Sixteen mutants of an antibody against a cyanobacterial DUF2949 protein

The target is a DUF2949 domain-containing protein from Cyanophyceae, and the binder is an antibody Fv, a heavy-chain and a light-chain variable domain.

Target sequence: MELMMNHPLVCFLSEDLALPHESIALAVQHSEQTPSLLPMILWQYGLVSLAQLEQIFDWLEHRHVSPVQNQPEYEYEQAA
Starting binder, heavy chain then light chain: VH: EVQLVESGGGLVQPGGSLRLSCAASGFTFSAASMHWVRQAPGKGLEWVGWIRPRRGRTDYADSVKGRFTISADTSKNTAYLQMNSLRAEDTAVYYCAREAAPQLYWGQGTLVTVSS VL: DIQMTQSPSSLSASVGDRVTITCRASQDIGYGLAWYQQKPGKAPKLLIYSADLLHSGVPSRFSGSGSGTDFTLTISSLQPEDFATYYCQQYVSTVLTFGQGTKVEIK

Folding the sequences together gives this model.
Amino acid sequence: MELMMNHPLVCFLSEDLALPHESIALAVQHSEQTPSLLPMILWQYGLVSLAQLEQIFDWLEHRHVSPVQNQPEYEYEQAA
Amino acid sequence: EVQLVESGGGLVQPGGSLRLSCAASGFTFSAASMHWVRQAPGKGLEWVGWIRPRRGRTDYADSVKGRFTISADTSKNTAYLQMNSLRAEDTAVYYCAREAAPQLYWGQGTLVTVSS
Amino acid sequence: DIQMTQSPSSLSASVGDRVTITCRASQDIGYGLAWYQQKPGKAPKLLIYSADLLHSGVPSRFSGSGSGTDFTLTISSLQPEDFATYYCQQYVSTVLTFGQGTKVEIK
């Protein structure tokens, strides 16, 4: 729980998307320490809008990470 | 503290154009989802469209597609709604809003009146 | 687009009454529904998100229920400050849609 709460994705949810702490905690609880499940859980429980889900995936896409990595590194790119 | 201040409303003739501005502060504007929502006098809320300023991605309600354009200037933390070919049914208070899951943070609105 | 249909369009009630407002989505939206309160001349204010989660600072007399297509907002004991218009809104599509609103008036 605490280690997961320091994950870069959780920080993005809290700081950039301003998700309520209780929403993040609920999603983390259901993720069972698997950060890659967070976007789907947030979506399934109505804790994010579709626009916000797209922001999450956009953030994940612009990080320097492998497709299945649980430790994404954030990286910005210009879109066409 | 999140603040959204709309401006640019007023009286315009049918077929005319008007540009609304939404000056934003208190959040990372480039990463936000910004929405425009309108409310005709005595009527309900109608979503107009949205922008994600980072990439300029937009979408619009069918009622305004082709006539309205949403844009953003990240250097000024400002979203814009360009309204062209205005019709009487576009008369409404126009709100800008920022998503903060899943709450919309709303401005106070700016009135647009379209009449002859 | 996902249509949101509220019922009733308006109601009259007294302080202390239990008030129930319903919202139906034209397709399954899971839990992706919010309830807003709006007073004249003011922007809407969030009450409930995820169908049944109370937004911070909202009195516990407000509650939400439902999932999928049928949703309910309940005010257990109406207070003077609760006379307002209430809107449901789905956020599972990029095209956001609102119910037409329910006006709660003093009897």

Residues are numbered sequentially along each chain, not by an antibody scheme. Every structure and every outcome described here is a computed prediction; nothing has been measured in an assay.

The site combines helical surface with two loops. One loop runs through target Ala18, Leu19 and Pro20, the other through target Gly46, Leu47, Val48 and Ser49. Around them lie acidic residues (Glu15, Asp16, Glu54, Asp58), polar ones (Gln52, Gln55) and the aromatic pair Trp43 and Tyr45. In the starting model, heavy-chain arginines 55 and 57 form salt bridges with target Asp58 and Glu54, while light-chain Tyr91 lies along the Gly46 to Ser49 loop. Each mutant below is compared with the working design, the best binder so far.

The first mutant changes heavy-chain arginine 54 to valine. This CDR-H2 arginine has no steady contact with the target, despite the acidic residues nearby. Predicted binding is essentially unchanged, and the working design stays as it is. Valine 54 makes no steady contact either, which probably explains why losing a positive charge here costs so little.

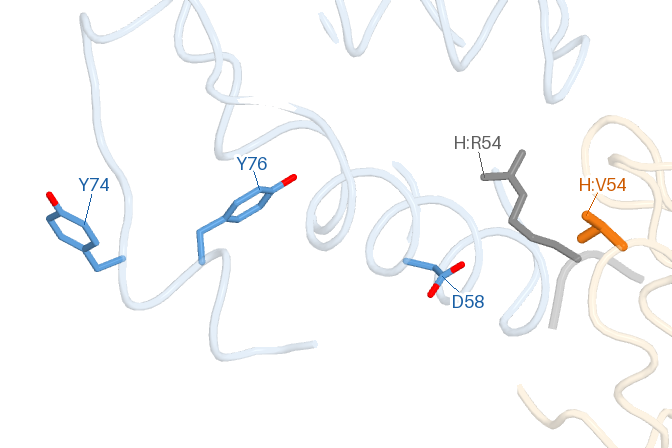
Heavy-chain arginine 54 to valine, with the old side chain in gray, the new one in orange and target residues Asp58, Tyr74 and Tyr76 in blue. Here and below, any dashes link polar atoms that lie close in one sampled model; the discussion ignores those that don't recur across predictions.

Next comes light-chain tyrosine 91 to aspartate, in CDR-L3. The tyrosine side chain hydrogen-bonds to the backbone of target Gly46 and rests against Gly46, Val48 and Ser49, while its backbone pairs with that of Leu50. The mutant is a poorer predicted binder and is set aside. The model does not place aspartate 91 reliably, so its contacts can't be read. A plausible reason is that a small, charged side chain cannot replace the tyrosine's broad aromatic surface.

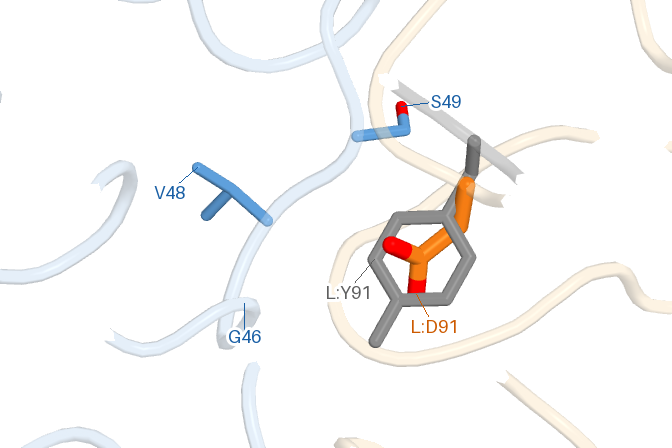
Light-chain tyrosine 91 to aspartate, laid onto the earlier design's pose, near target Gly46, Val48 and Ser49.

The third mutant carries three substitutions: heavy-chain threonine 28 to proline, heavy-chain alanine 101 to glycine, and light-chain threonine 94 to histidine. Threonine 28 has no steady contact, alanine 101 touches target Leu19, and threonine 94 touches target Leu50. Together they bring a large predicted gain, and the triple mutant becomes the working design. Glycine 101 now forms backbone-to-backbone hydrogen bonds with target Leu17 and Ala18, and another from its backbone to Gln52. Histidine 94 keeps Leu50 and adds a hydrogen bond to Glu54; proline 28 only grazes Glu15 and Asp16. The new hydrogen bonds may well contribute, but this mutant alone cannot divide the credit.

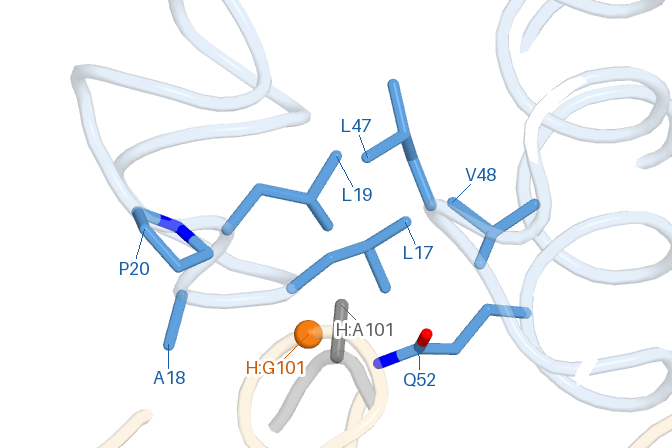
Heavy-chain alanine 101 to glycine, with target residues Leu17, Ala18, Leu19, Pro20, Leu47, Val48 and Gln52.

Another triple follows: heavy-chain serine 33 to tyrosine, heavy-chain glutamate 99 to proline, and light-chain tyrosine 49 to tryptophan. Serine 33 hydrogen-bonds to target Gln55, glutamate 99 hydrogen-bonds to Ser49 and lies against Gln52, and tyrosine 49 hydrogen-bonds to Ser23. Predicted binding is far weaker, so the working design is kept. None of the three new residues is placed with confidence. Proline and tryptophan cannot offer the side-chain hydrogen-bonding groups they replace in the same form, which may contribute, but the blame cannot be assigned to any one change.

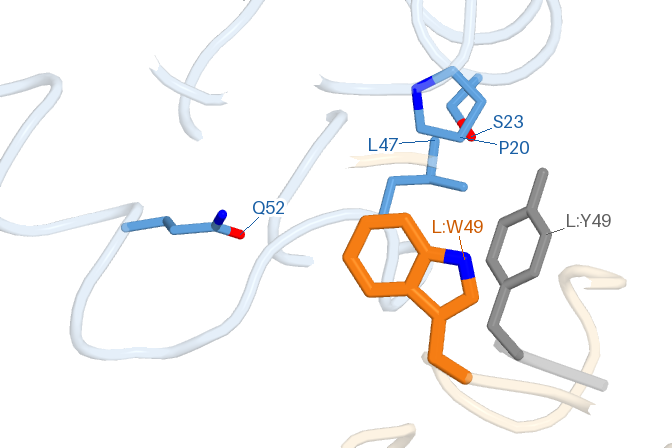
Light-chain tyrosine 49 to tryptophan, laid onto the earlier design's pose, near target Pro20, Ser23, Leu47 and Gln52.

Heavy-chain serine 33 to threonine tests that CDR-H1 position alone. The serine hydrogen-bonds to target Gln55. Affinity is expected to stay about the same, and the substitution is not carried forward. Threonine 33 keeps the bond to Gln55, though nearby heavy-chain Trp50 loses its contact with target Ala51. Both residues carry a hydroxyl, which probably accounts for the similar result.

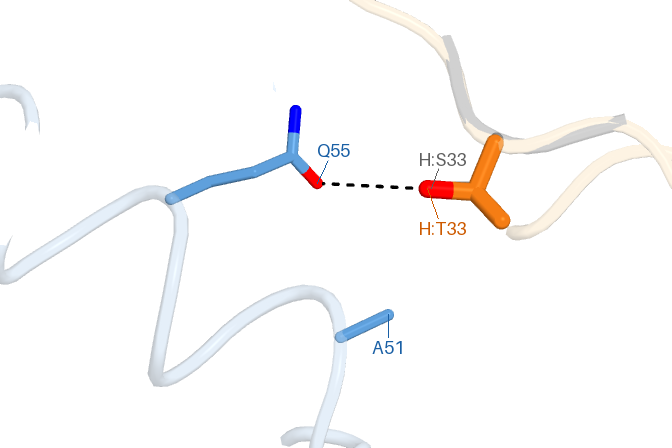
Heavy-chain serine 33 to threonine, with the old binder laid onto the new pose, near target Ala51 and Gln55.

Heavy-chain arginine 52 to glycine removes a long, charged side chain from CDR-H2. In the working design, this arginine lies against target Gln55 and forms a salt bridge with Asp58. The substitution is predicted to destabilize the complex, and it is dropped. Glycine 52 has no steady contact. Heavy-chain Pro53 moves onto Gln55, but serine 33 loses its hydrogen bond there and glutamate 99 leaves Gln52. Loss of the arginine's charge beside an acidic patch is the likeliest reason.

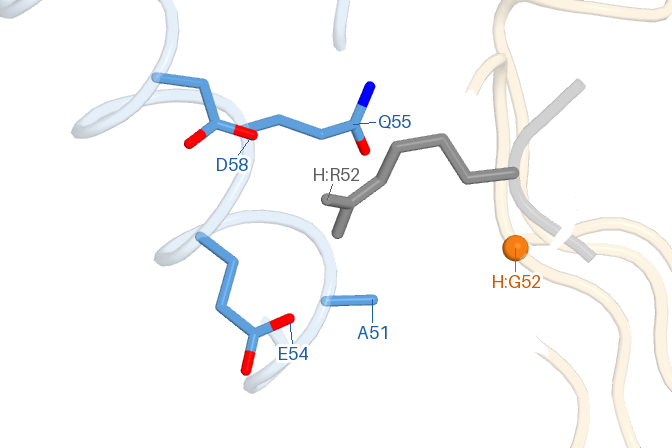
Heavy-chain arginine 52 to glycine, with target residues Ala51, Glu54, Gln55 and Asp58.

The next mutant joins heavy-chain serine 33 to threonine with two CDR-H3 substitutions, glutamate 99 to tyrosine and glycine 101 to arginine. The old residues hydrogen-bond to target Gln55 (serine 33), to Ser49 (glutamate 99), and to Leu17, Ala18 and Gln52 (glycine 101, through its backbone). This is a much poorer predicted binder, and the working design stands. No new side chain is placed reliably. Threonine 33 was neutral by itself, so suspicion falls on the CDR-H3 pair, perhaps because both changes add bulk; which matters more is unresolved.

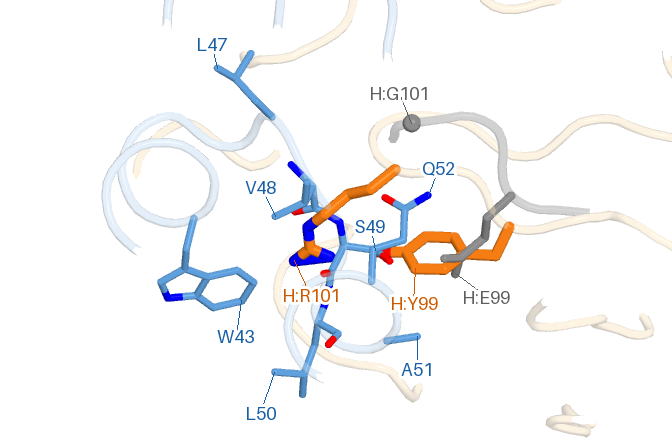
Heavy-chain glycine 101 to arginine and glutamate 99 to tyrosine, laid onto the earlier design's pose, near target Trp43, Leu47, Val48, Ser49, Leu50, Ala51 and Gln52.

Heavy-chain glycine 101 to methionine examines one of those positions alone. The glycine's contacts are all hydrogen bonds from its backbone, to target Leu17, Ala18 and Gln52. A large predicted loss follows, and glycine stays. Methionine 101 has no dependable placement in the model. Its long side chain probably does not fit where glycine had none.

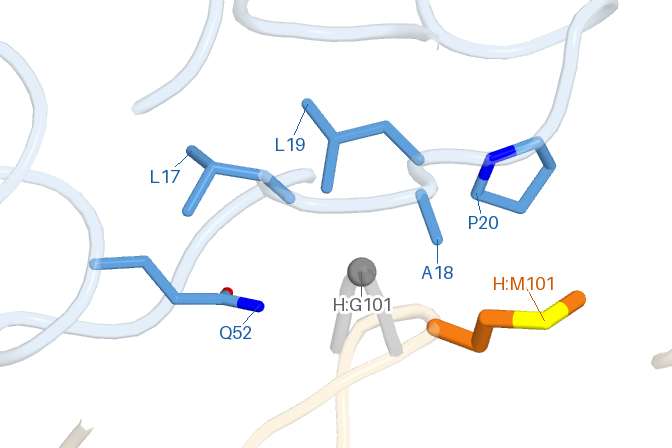
Heavy-chain glycine 101 to methionine, with target residues Leu17, Ala18, Leu19, Pro20 and Gln52.

Light-chain serine 50 to proline alters CDR-L2, where the serine side chain hydrogen-bonds to the backbone of target Tyr45 and Gly46. Predicted binding is weaker, and the substitution is not kept. Proline 50 touches Gly46 and Leu47, while heavy-chain Pro102 gains contact with Ser49 and light-chain Tyr49 with Pro20. These extra contacts do not make up the difference, plausibly because proline has no hydroxyl to restore the lost hydrogen bonds.

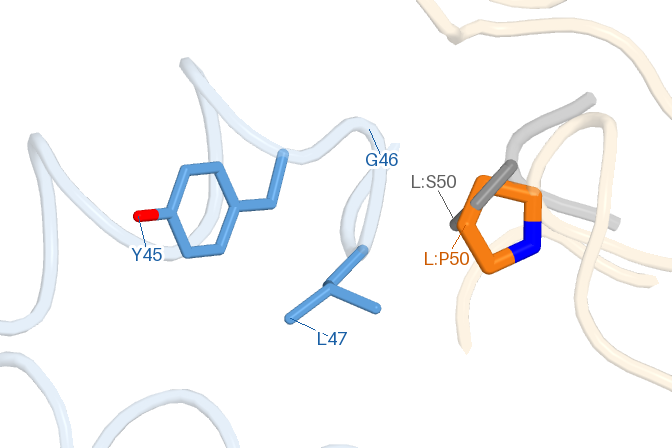
Light-chain serine 50 to proline, with target residues Tyr45, Gly46 and Leu47.

Light-chain tyrosine 49 to histidine changes a framework residue that hydrogen-bonds to target Ser23. The mutant is predicted to destabilize the complex severely, and tyrosine is retained. Histidine 49 cannot be placed with confidence. It is smaller than tyrosine and lacks the hydroxyl, either of which could matter.

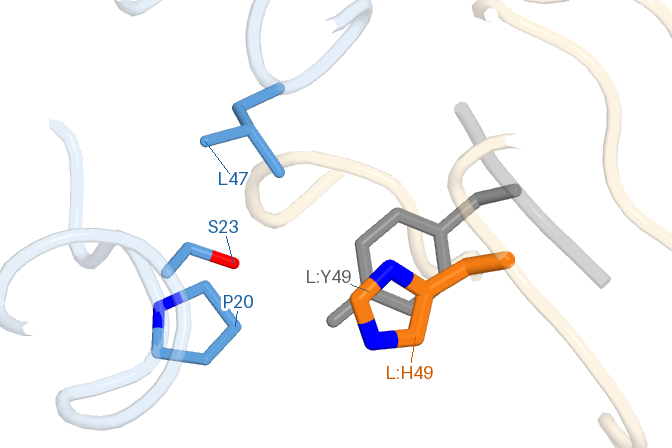
Light-chain tyrosine 49 to histidine, with target residues Pro20, Ser23 and Leu47.

Heavy-chain serine 33 is now changed to asparagine. As before, the serine hydrogen-bonds to target Gln55. This mutant is a better predicted binder and becomes the working design. Asparagine 33 keeps the hydrogen bond to Gln55, while glutamate 99 loses its contact with Gln52. The contact list therefore shows no clear source for the gain; asparagine's larger polar amide may simply suit Gln55 better.

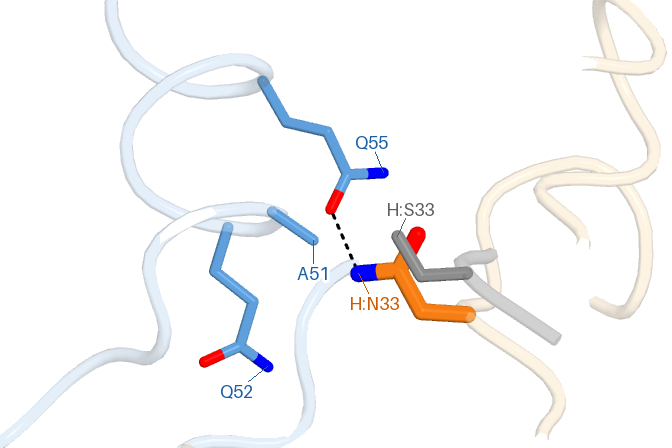
Heavy-chain serine 33 to asparagine, with target residues Ala51, Gln52 and Gln55.

Heavy-chain arginine 54 to serine returns to the CDR-H2 position with no steady target contact. No real change in affinity is expected, and the working design keeps its arginine. Serine 54 also lacks a steady contact, consistent with a side chain that takes little part in the interface.

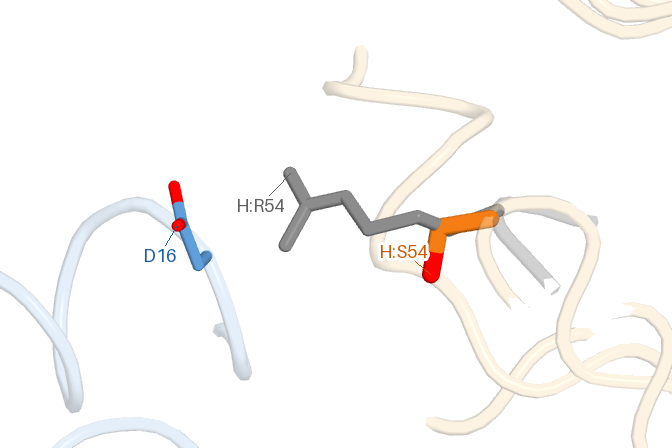
Heavy-chain arginine 54 to serine, with target residue Asp16.

Heavy-chain glycine 101 to alanine adds back a single methyl group. The glycine backbone is hydrogen-bonded to target Leu17, Ala18 and Gln52. Predicted binding is far weaker, and glycine remains. Alanine 101 touches Leu19 and Pro20 instead, and all the listed hydrogen bonds are gone. New contacts from heavy-chain Pro28 to Asp16 and light-chain Ser50 to Gly46 do not compensate. Even a methyl group seems too much for this close backbone pairing.

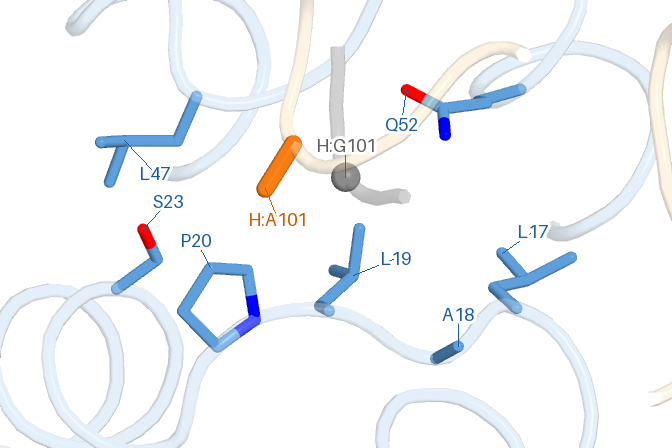
Heavy-chain glycine 101 to alanine, with target residues Leu17, Ala18, Leu19, Pro20, Ser23, Leu47 and Gln52.

Three substitutions come together next: heavy-chain alanine 100 to isoleucine, heavy-chain proline 102 to methionine, and light-chain valine 92 to lysine. Alanine 100 makes only slight contact with target Leu17 and Ala18, proline 102 covers Leu47, Val48 and Ser49, and valine 92 sits against Trp43. The combination is expected to reduce affinity greatly, and it is rejected. Yet isoleucine 100 and lysine 92 keep their predecessors' contacts, and methionine 102 loses only Ser49. Heavy-chain Arg52 even gains a salt bridge with Glu54, and light-chain Tyr49 reaches Pro20. The contacts do not explain the size of the loss, nor which substitution causes it.

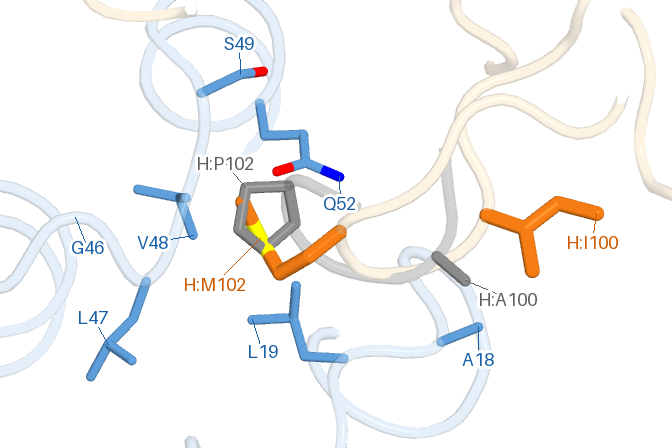
Heavy-chain proline 102 to methionine and alanine 100 to isoleucine, with target residues Ala18, Leu19, Gly46, Leu47, Val48, Ser49 and Gln52.

Light-chain histidine 94 to phenylalanine replaces one ring with another. The histidine rests against target Leu50, Ala51 and Glu54, and also hydrogen-bonds to Glu54. The change is predicted to stabilize the complex, and phenylalanine joins the working design. It keeps the three packing contacts but gives up the hydrogen bond, while heavy-chain Arg52 gains a salt bridge with Glu54. A larger, nonpolar ring probably suits Leu50 and Ala51 better.

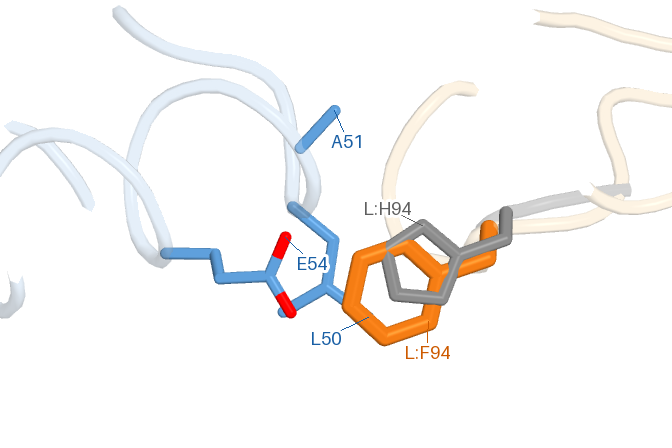
Light-chain histidine 94 to phenylalanine, with target residues Leu50, Ala51 and Glu54.

Another mutant combines heavy-chain alanine 31 to threonine, heavy-chain glycine 101 to arginine, and light-chain tyrosine 49 to valine. Alanine 31 touches target Asp16 and hydrogen-bonds to Gln55 through its backbone, glycine 101 holds its backbone bonds to Leu17, Ala18 and Gln52, and tyrosine 49 bonds to Ser23. The result is a far poorer predicted binder, so the working design is unchanged. None of the new residues has a reliable placement. Earlier single substitutions at 101 and 49 were also costly, so either could be responsible; the effect of threonine 31 stays unknown.

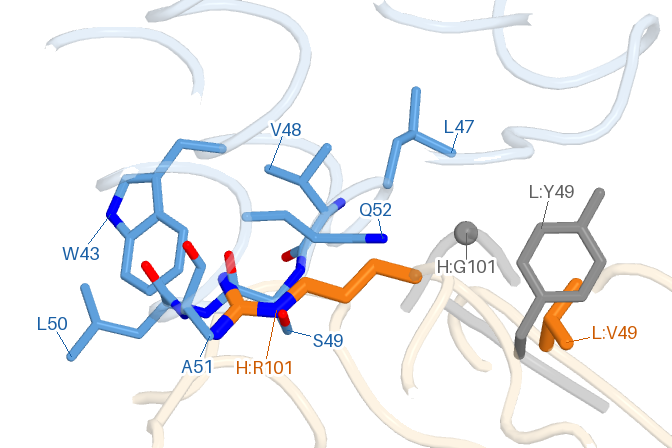
Heavy-chain glycine 101 to arginine and light-chain tyrosine 49 to valine, laid onto the earlier design's pose, near target Trp43, Leu47, Val48, Ser49, Leu50, Ala51 and Gln52.

That was the last trial. The best design overall is the one carrying phenylalanine 94 in the light chain, with proline 28, asparagine 33 and glycine 101 in the heavy chain. It is a far better predicted binder than the starting antibody.

Final binder, heavy chain then light chain: VH: EVQLVESGGGLVQPGGSLRLSCAASGFPFSAANMHWVRQAPGKGLEWVGWIRPRRGRTDYADSVKGRFTISADTSKNTAYLQMNSLRAEDTAVYYCAREAGPQLYWGQGTLVTVSS VL: DIQMTQSPSSLSASVGDRVTITCRASQDIGYGLAWYQQKPGKAPKLLIYSADLLHSGVPSRFSGSGSGTDFTLTISSLQPEDFATYYCQQYVSFVLTFGQGTKVEIK

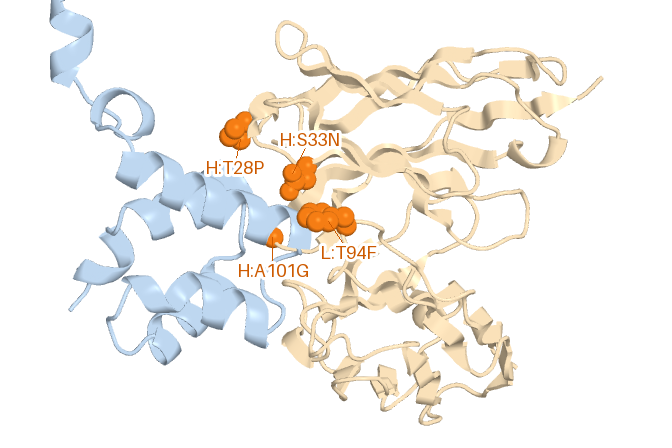
The whole final complex, with the target in pale blue, the binder in pale orange and the side chains that differ from the start shown as orange spheres.

What does this target want from a binder? The predictions most clearly favor glycine at heavy-chain 101, where the backbone can pair with target Leu17 and Ala18; alanine and methionine each cost a great deal alone, and arginine appeared only in failing combinations. At heavy-chain 33 they favor a small polar residue facing Gln55, with asparagine ahead of serine and threonine. Heavy-chain 52 needs a long positive side chain near Glu54, Gln55 and Asp58, not glycine.

On the light chain, the predictions favor tyrosine at 49 near Ser23 and at 91 along the Gly46 to Ser49 loop, and serine at 50 for its hydrogen bonds to the target backbone. At 94, a nonpolar aromatic ring over Leu50 and Ala51 does better than histidine. Heavy-chain 54 tolerates arginine, valine or serine, so it offers little leverage. Changes at heavy-chain 99, 100 and 102 and light-chain 92 appeared only in losing combinations, so caution there is sensible but their separate effects are unknown. The benefit of proline 28 is likewise unproven. Above all, avoid adding side-chain bulk at heavy-chain 101, or trading a hydrogen-bonding residue for one that merely touches the same surface.